Designing an antibody Fv against an HMA domain

How does an antibody hold a surface that is largely charged and polar? On this HMA domain-containing protein from Pseudomonadota, the site combines a helix rich in lysine and arginine, a small aromatic patch, a loop and an exposed strand. Burying such groups costs them their water, so a binder must offer suitable partners in return.

Target sequence: MATAAPADGSTYRLEVAGLACPFCAYGIEKRLNRIEGVERLETHIKEGAVVVAMKEGATLDEATAKRAVEEAGFTLNGFERESSGGSE

Starting Fv: VH: QVQLVQSGAEVKKPGASVKVSCKASGYTSKYYNIHWVRQAPGQRLEWMGWIRFGDGSTRYSQKFQDRVTITRDTSTTTAYMELSSLRSEDTAVYYCALEYHGGDIGTTSIWGQGTMVTVSS VL: DIVMTQSPDSLAVSLGERATINCKSSQSLLDSSSNLNDLAWYQQKPGQPPNLLIYWASRRASGVPDRFSGSGSGTDFTLTISSLQAEDVAVYYCHQDYKFPFTFGGGTKVEIK

The predicted pose of the binder on its target:
């Protein structure tokens, strides 16, 4: 048992096809920020990825992420939870 | 706590340029925008442009596009706004303001203290 | 550009009474996919930078007293101070970040009657 119960929310990596310019990043960031519980967004344009950090007690499901990305005009090619609890 | 600290007041002659700095402290992420907004005496706030701090890309209001340049220095976490070909009507307080990427606010939430720029002959 | 028009230009209200400030945009600020409006309210006291009160038309920023509320959608928005306090004397601005360039209203000065 490494720690007390987690205080922070989960982090997710979204692989986004077509994320190639900073202007495009504003649109996708705006839409992702409208998802309830988003605390921080990290846009990695060169990698075509957005890291989404959720507030304590909040999670992001893939369907919600996919909808936001598609509404911004892109395609979600990957969705991975990075801060899952539990190993070890 | 994040703070934006701006450079001091400036007095300029018409035709000169001014460069105002805006240093962010207390925040280690590069994932934010710095906006520049000015307010002439007795007037409304006027958006001039922004920079995405992480990649340095900018967008300018068309009114200022020919005269404004916004830059940043990642090593000092400082943004700069340079306004050229100054006129008396450019006399204003110039603010920088931070917009996080995320945080569910969707607009600027942290403001610098302002920099008075006076343009007079 | 989206023109933001505030009314009234100034407002005198007795302590503890309601203050109401209106803001009209020349274009809709409603994003139909999210049903959120890209409208914010700022408070500015003399010699200070603006301070965010309300975002997305109706959400209070952290630390903002609940006597401040925002309402409206599309082109018509209202800031209400339900019970005016002495520290609420300021100029209030609406602001849109729906479309470049981002624009502000002309301001409403709120004073104690």
């Amino acid at each position: 048992m490494a720690t007390a119960a987690p205080a922070d929310g989960s982090t997710y990596r979204l692989e986004v096809a077509g994320l190639a310019c900073p202007f495009c990043a504003y649109g996708i960031e705006k839409r992702l920020n409208r998802i309830e519980g988003v605390e921080r967004l990290e846009t990695h344009i060169k990698e075509g990825a957005v890291v989404v950090a959720m507030k304590e007690g909040a999670t992001l499901d893939e369907a919600t992420a996919k909808r936001a990305v598609e509404e911004a005009g892109f395609t979600l090619n990957g969705f991975e939870r990075e801060s899952s609890g539990g190993s070890e | 706590q994040v703070q934006l600290v701006q450079s001091g007041a400036e007095v300029k002659k018409p035709g000169a340029s001014v460069k105002v700095s805006c240093k962010a402290s207390g925040y280690t992420s590069k994932y934010y925008n710095i906006h520049w907004v000015r307010q002439a005496p007795g007037q409304r706030l006027e958006w001039m442009g922004w920079i995405r701090f992480g990649d340095g890309s900018t967008r300018y209001s068309q009114k200022f596009q020919d005269r404004v340049t916004i830059t940043r220095d990642t090593s000092t976490t400082t943004a700069y706004m340079e306004l050229s070909s100054l006129r008396s009507e450019d006399t204003a307080v110039y603010y920088c303001a931070l917009e996080y990427h995320g945080g569910d606010i969707g607009t600027t939430s942290i403001w610098g203290q302002g920099t008075m720029v006076t343009v007079s002959s | 550009d989206i023109v933001m028009t505030q009314s009234p230009d100034s407002l005198a209200v007795s302590l503890g009474e309601r203050a109401t400030i209106n803001c009209k945009s020349s274009q809709s600020l409603l994003d139909s996919s999210s049903n959120l409006n890209d409208l914010a309210w700022y408070q500015q006291k003399p010699g200070q930078p603006p301070n965010l009160l309300i975002y997305w038309a109706s959400r209070r920023a952290s630390g903002v007293p609940d006597r401040f509320s925002g309402s409206g959608s599309g082109t018509d928005f209202t800031l209400t101070i339900s019970s005016l306090q002495a520290e609420d004397v300021a100029v209030y601005y609406c602001h849109q970040d729906y479309k470049f360039p981002f624009t502000f209203g002309g301001g409403t000065k709120v004073e104690i009657k």

All structures and changes in binding described here come from computation, not experiment. Binder residues are labelled VH or VL and numbered sequentially along each chain. Each mutant is compared with the parent sequence, the best design up to that point.

1. Q: VH R52 packs against target P22 and forms a salt bridge with target E29. What does VH R52T do? A: It is predicted to weaken binding greatly. No reliable pose emerges, plausibly because threonine has neither the reach nor the charge to pair with that glutamate.

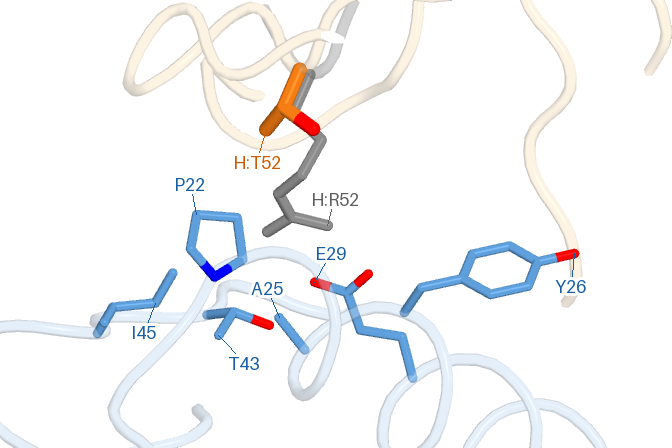
VH R52T overlaid on the parent pose near target P22, Y26 and E29, with the old side chain gray, the new one orange and target residues blue. Throughout, dashed lines are the polar contacts of just the one model drawn; some don't hold up in repeat predictions, and the text doesn't count them.

2. Q: VH N33 has no steady target contact, and VL F100 only grazes target Y26. How does VH N33V/VL F100I fare? A: The pair is predicted to be strongly deleterious, and the complex cannot be modelled with confidence. Such sparse contacts do not explain the loss.

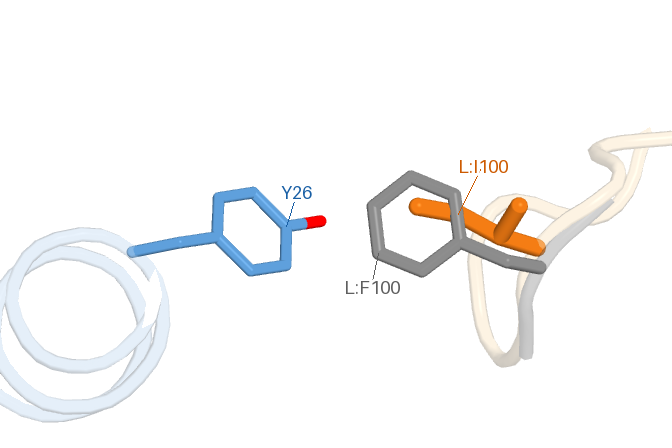
VL F100I overlaid on the parent pose beside target Y26.

3. Q: VL L36 and VL W56 both pack against target R34. What follows from VL L36N/W56Q? A: This is predicted to weaken binding sharply, leaving the pose uncertain. Two amides probably cover the arginine less well than the nonpolar groups did, though their effects cannot be separated.

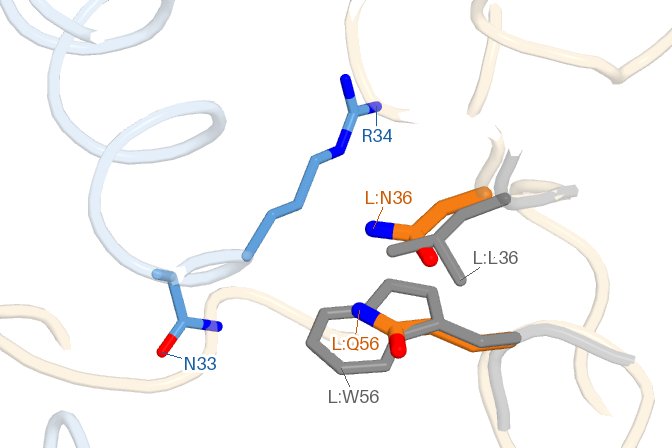
VL L36N/W56Q overlaid on the parent pose near target N33 and R34.

4. Q: VH N33 lacks a steady partner, while VH G106 brushes target N33. What about VH N33Q/G106K? A: The mutant is predicted to be highly deleterious. VH Q33 skims target Y26, VH K106 packs on target N33 and hydrogen-bonds to its backbone, and VL S33 reaches target E71. However, VH D104 loses its backbone hydrogen bond to target N33, so the additions may disturb the loop's fit.

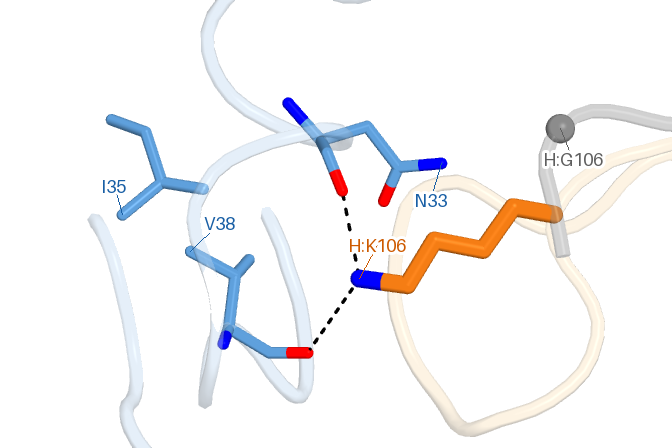
VH G106K with target N33, I35 and V38.

5. Q: VL F102 lightly touches target Y26. What happens with VL F102Y? A: One added hydroxyl is predicted to weaken binding severely, and no dependable pose is found. The position may lack room or a partner for a polar group.

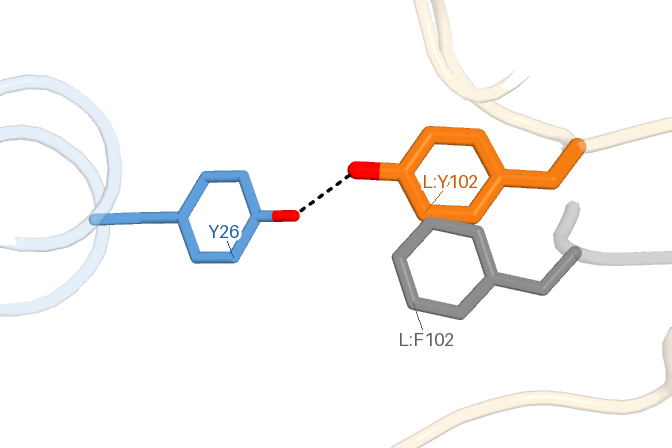
VL F102Y beside target Y26.

6. Q: VH R52 contacts target P22 and E29, and the backbone of VH G103 hydrogen-bonds to target N33 and the backbone of target E39. What does VH R52S/G103S do? A: It is predicted to be strongly deleterious, with no convincing placement on the target. Losing the arginine could suffice, judging from mutant 1, but the glycine substitution may contribute.

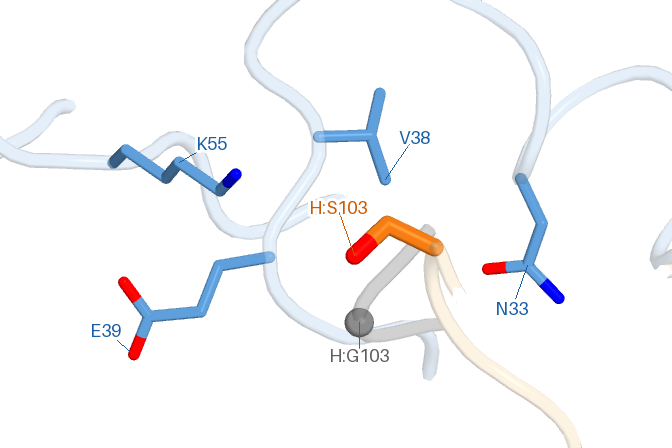
VH G103S with target N33, V38, E39 and K55.

7. Q: VH D55 rests against target P22, and VL L36 against target R34. How does VH D55E/VL L36P compare? A: It is predicted to strengthen binding and becomes the parent sequence. VH E55 grazes target T43 and I45, VL P36 still packs on target R34, and VL W56 adds contact with target N33. VH H101 lets go of target L41, and VH D104 loses its hydrogen bond to target N33. The contacts give no clear reason for the gain; proline may stiffen its loop, but neither substitution is tested alone.

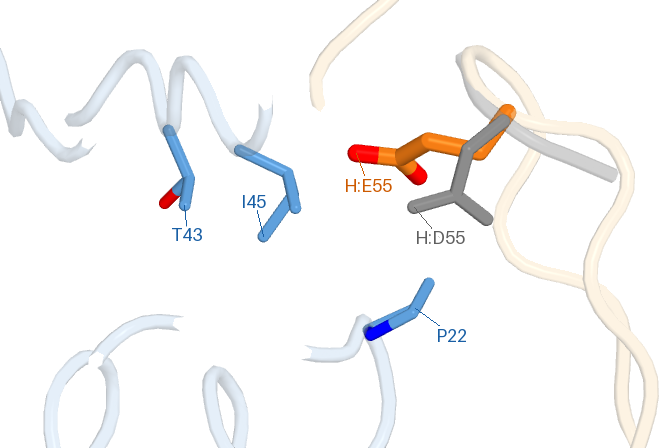
VH D55E with target P22, T43 and I45.

8. Q: VH D104 forms a salt bridge with target K55. What is the effect of VH D104Q? A: It is predicted to be beneficial and joins the parent sequence. VH Q104 hydrogen-bonds to the backbone of target I35 and G37, packs on target E36 and V38, and bonds through its own backbone to target N33. VH E55 settles against target I45, while VL W56 leaves target N33. A longer, neutral amide that can donate hydrogen bonds apparently suits this acidic loop better than a carboxylate.

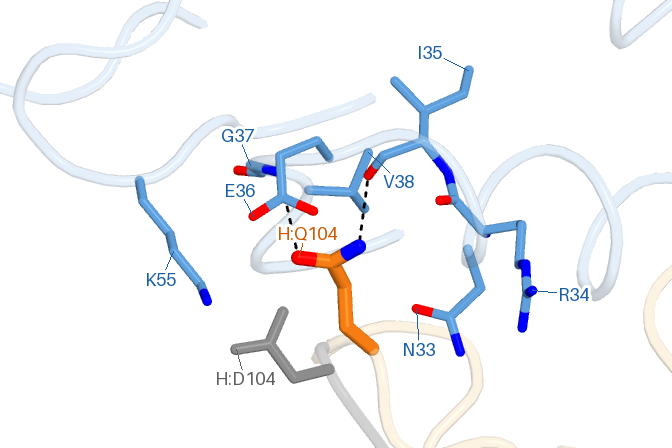
VH D104Q with target N33, I35, E36, G37, V38 and K55.

9. Q: VL W56 lies against target R34. What does VL W56V do? A: It is predicted to weaken binding. Valine hardly reaches the arginine. VH W50 and VH S57 gain contact with target F23, but VH E55 leaves target I45 and VH Q104 leaves target E36 and G37. A broad aromatic face probably supports arginine better than a small branched group.

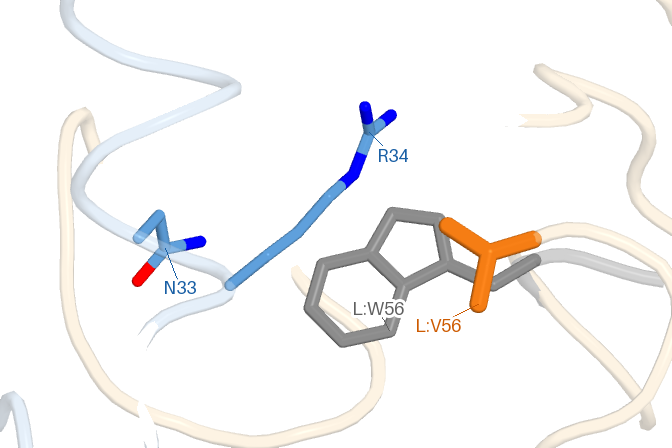
VL W56V with target N33 and R34.

10. Q: VH R52 pairs with target E29 and packs on target P22. How does VH R52K, which keeps the charge, perform? A: It is predicted to be severely deleterious, and the pose becomes unreliable. Charge alone seems insufficient: arginine's longer reach and flat guanidinium group, with its several hydrogen-bond donors, probably matter too.

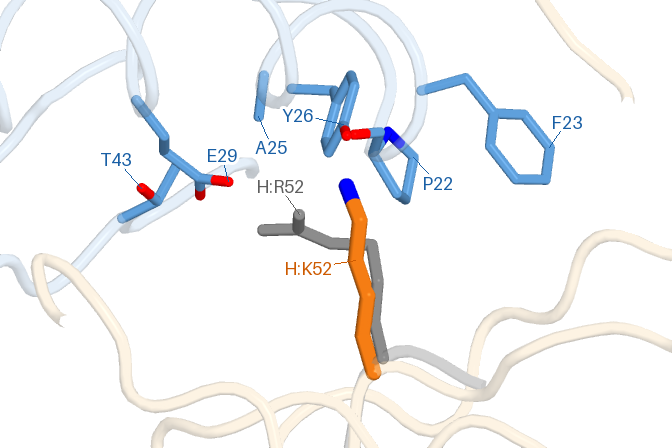
VH R52K overlaid on the parent pose near target P22, Y26 and E29.

11. Q: VH G103 binds target N33 and E39 through its backbone. What comes of VH G103R? A: It is predicted to be neutral and is not kept. Both backbone hydrogen bonds survive, and the arginine adds packing and a salt bridge with target E39. The cost of desolvating and ordering a flexible side chain may cancel that gain.

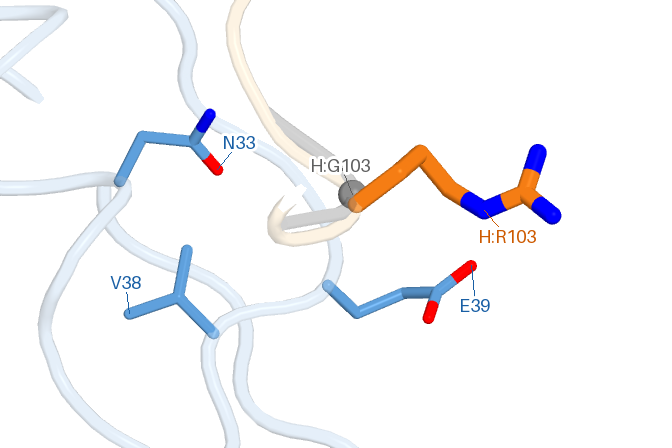
VH G103R with target N33, V38 and E39.

12. Q: VH E55 packs on target I45, and VH H101 on target E29. What about VH E55L/H101S? A: Together they are predicted to weaken binding. VH L55 touches target P22 and I45, while VH S101 forms a backbone-to-backbone hydrogen bond with target L41 but no longer packs on target E29. That lost packing could outweigh the gains, although either substitution may be responsible.

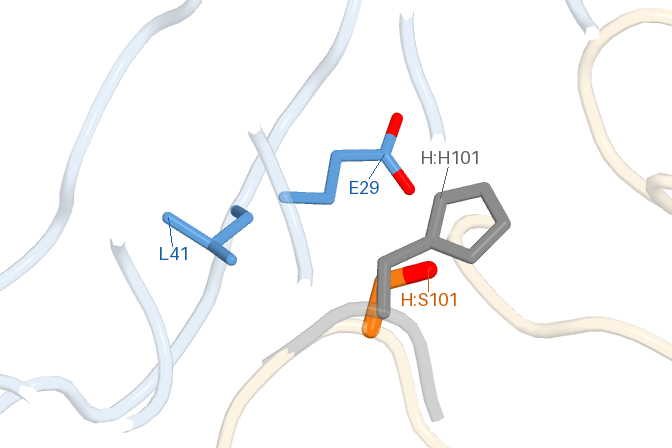
VH H101S with target E29 and L41.

13. Q: VH E99 makes only glancing contact with target Y26. What does VH E99M do? A: It is predicted to be strongly deleterious. Methionine finds no steady partner. VH Y31 gains target T43 and H44, and VL N35 gains target R34, but VH H101 loses target E29 and VH Q104 loses its hydrogen bonds to target N33 and I35. The glutamate may therefore help organize CDR-H3.

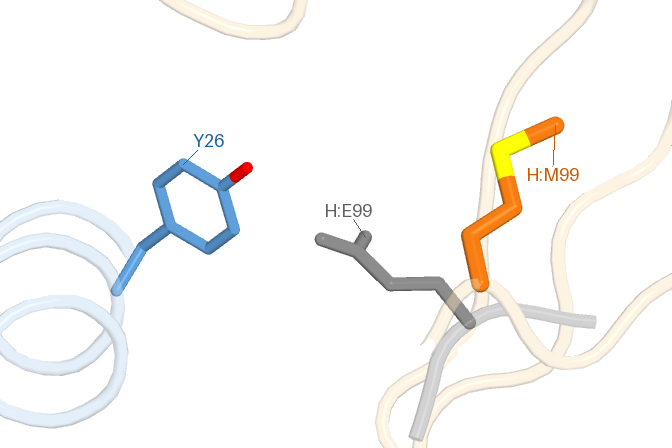
VH E99M beside target Y26.

14. Q: VL S34 now has no steady contact, and VL Y98 just brushes target K30. How does VL S34G/Y98F fare? A: The pair is predicted to be neutral, so the parent sequence stays. Neither new residue holds the target. VL P36 gains a backbone hydrogen bond to target R34 and VL W56 touches target N33, while VH E55 loses target I45. These shifts may roughly balance.

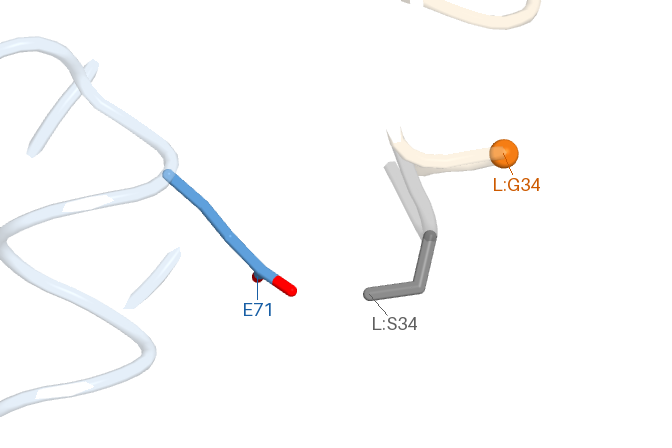
VL S34G with target E71.

15. Q: VH S57 sits against target P22. What happens with VH S57K? A: The substitution is predicted to weaken binding drastically, with no trustworthy pose. A long, charged side chain may crowd a spot where serine fits closely.

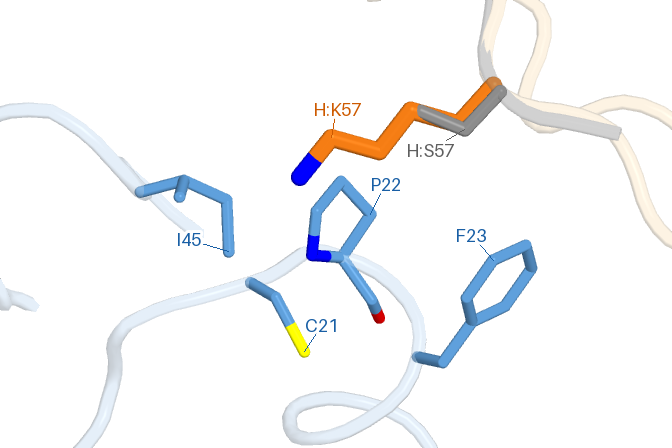
VH S57K overlaid on the parent pose near target C21, P22, F23 and I45.

16. Q: VH R52 engages target P22 and E29 in this parent sequence too. What does VH R52S do by itself? A: It is predicted to be highly deleterious. Serine makes no steady contact, and a new backbone hydrogen bond between VH G103 and target V38 does not compensate. This suggests that losing the arginine is enough to account for mutant 6.

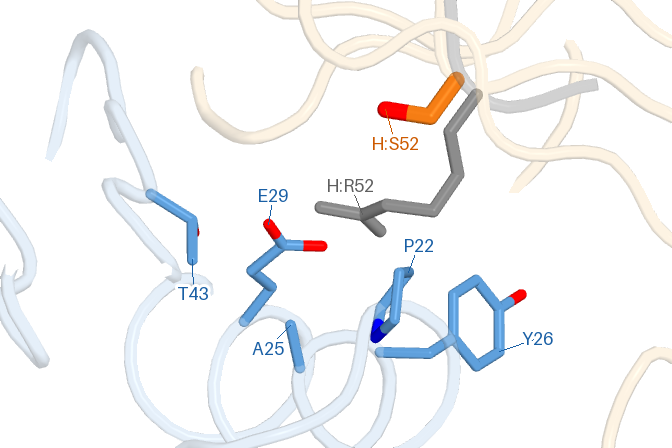
VH R52S with target P22, Y26 and E29.

17. Q: VL D38 forms a salt bridge with target K30. What follows from VL D38Y? A: It is predicted to weaken binding greatly, and no well-defined complex results. Tyrosine removes the lysine's countercharge and adds bulk, either of which could be costly.

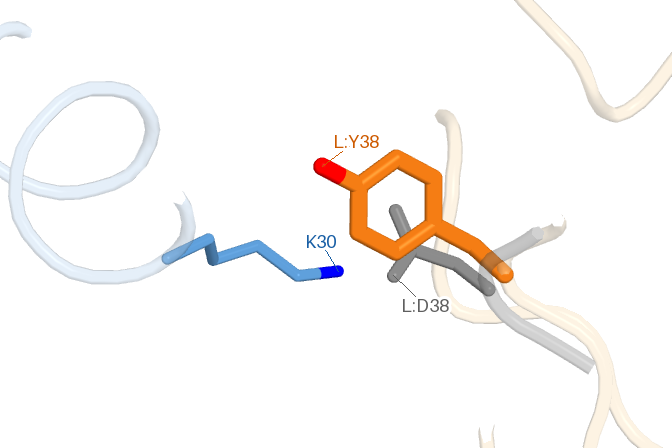
VL D38Y overlaid on the parent pose beside target K30.

18. Q: VH R52 contacts target P22 and E29, and the backbone of VH I105 hydrogen-bonds to target N33. How does VH R52I/I105H compare? A: It is predicted to be strongly deleterious. VH I52 keeps the proline contact but cannot form the salt bridge. VH H105 only skims target N33, and VH Q104 loses its contacts with target N33, E36 and G37. Both substitutions plausibly contribute.

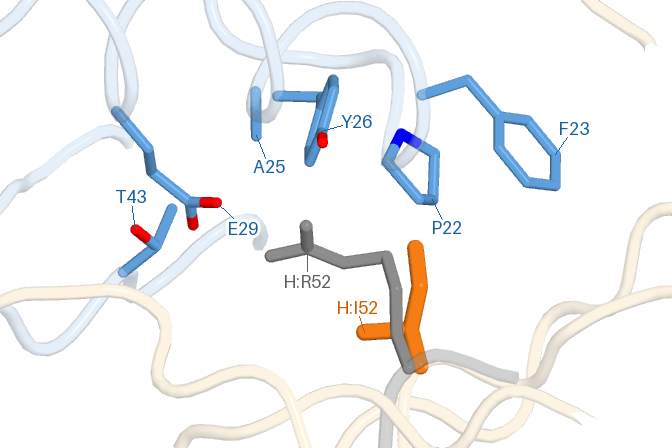
VH R52I with target P22, Y26 and E29.

The best design overall is mutant 8, carrying VH D55E/D104Q and VL L36P. It is predicted to bind much more strongly than the starting Fv, and its interface is modelled with confidence.

Final Fv: VH: QVQLVQSGAEVKKPGASVKVSCKASGYTSKYYNIHWVRQAPGQRLEWMGWIRFGEGSTRYSQKFQDRVTITRDTSTTTAYMELSSLRSEDTAVYYCALEYHGGQIGTTSIWGQGTMVTVSS VL: DIVMTQSPDSLAVSLGERATINCKSSQSLLDSSSNPNDLAWYQQKPGQPPNLLIYWASRRASGVPDRFSGSGSGTDFTLTISSLQAEDVAVYYCHQDYKFPFTFGGGTKVEIK

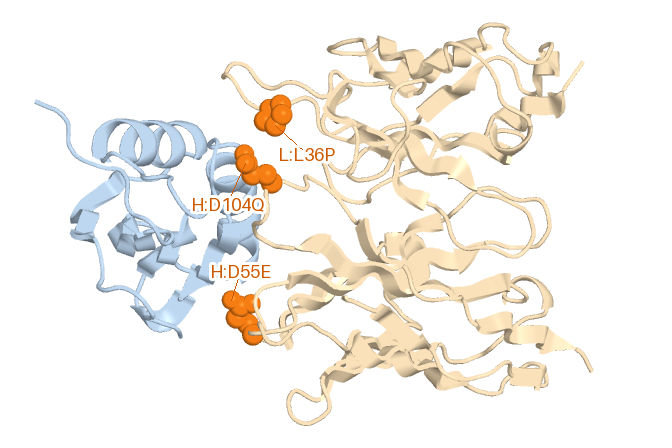
The final complex, with the target pale blue, the binder pale orange and side chains that differ from the start as orange spheres.

The predictions favor matched charges along the target helix. Arginine at VH 52 pairs with target E29 and packs on target P22, and no replacement tried preserves predicted binding. Aspartates at VL 38 and VL 97 meet target K30, while VL D31 meets target R31. Target R34 appears to prefer a broad aromatic at VL 56, accompanied here by proline at VL 36.

At the target loop from I35 to V38, the predictions favor a neutral amide, glutamine, at VH 104, with the backbone of VH 103 to 105 hydrogen-bonding to target N33. They also favor keeping a small residue at VH 57 beside target P22, phenylalanine at VL 102 against target Y26, and glutamate at VH 99. Avoid adding bulk or polarity at those close contacts, removing the helix's charge partners, or assuming that an extra salt bridge will improve predicted affinity.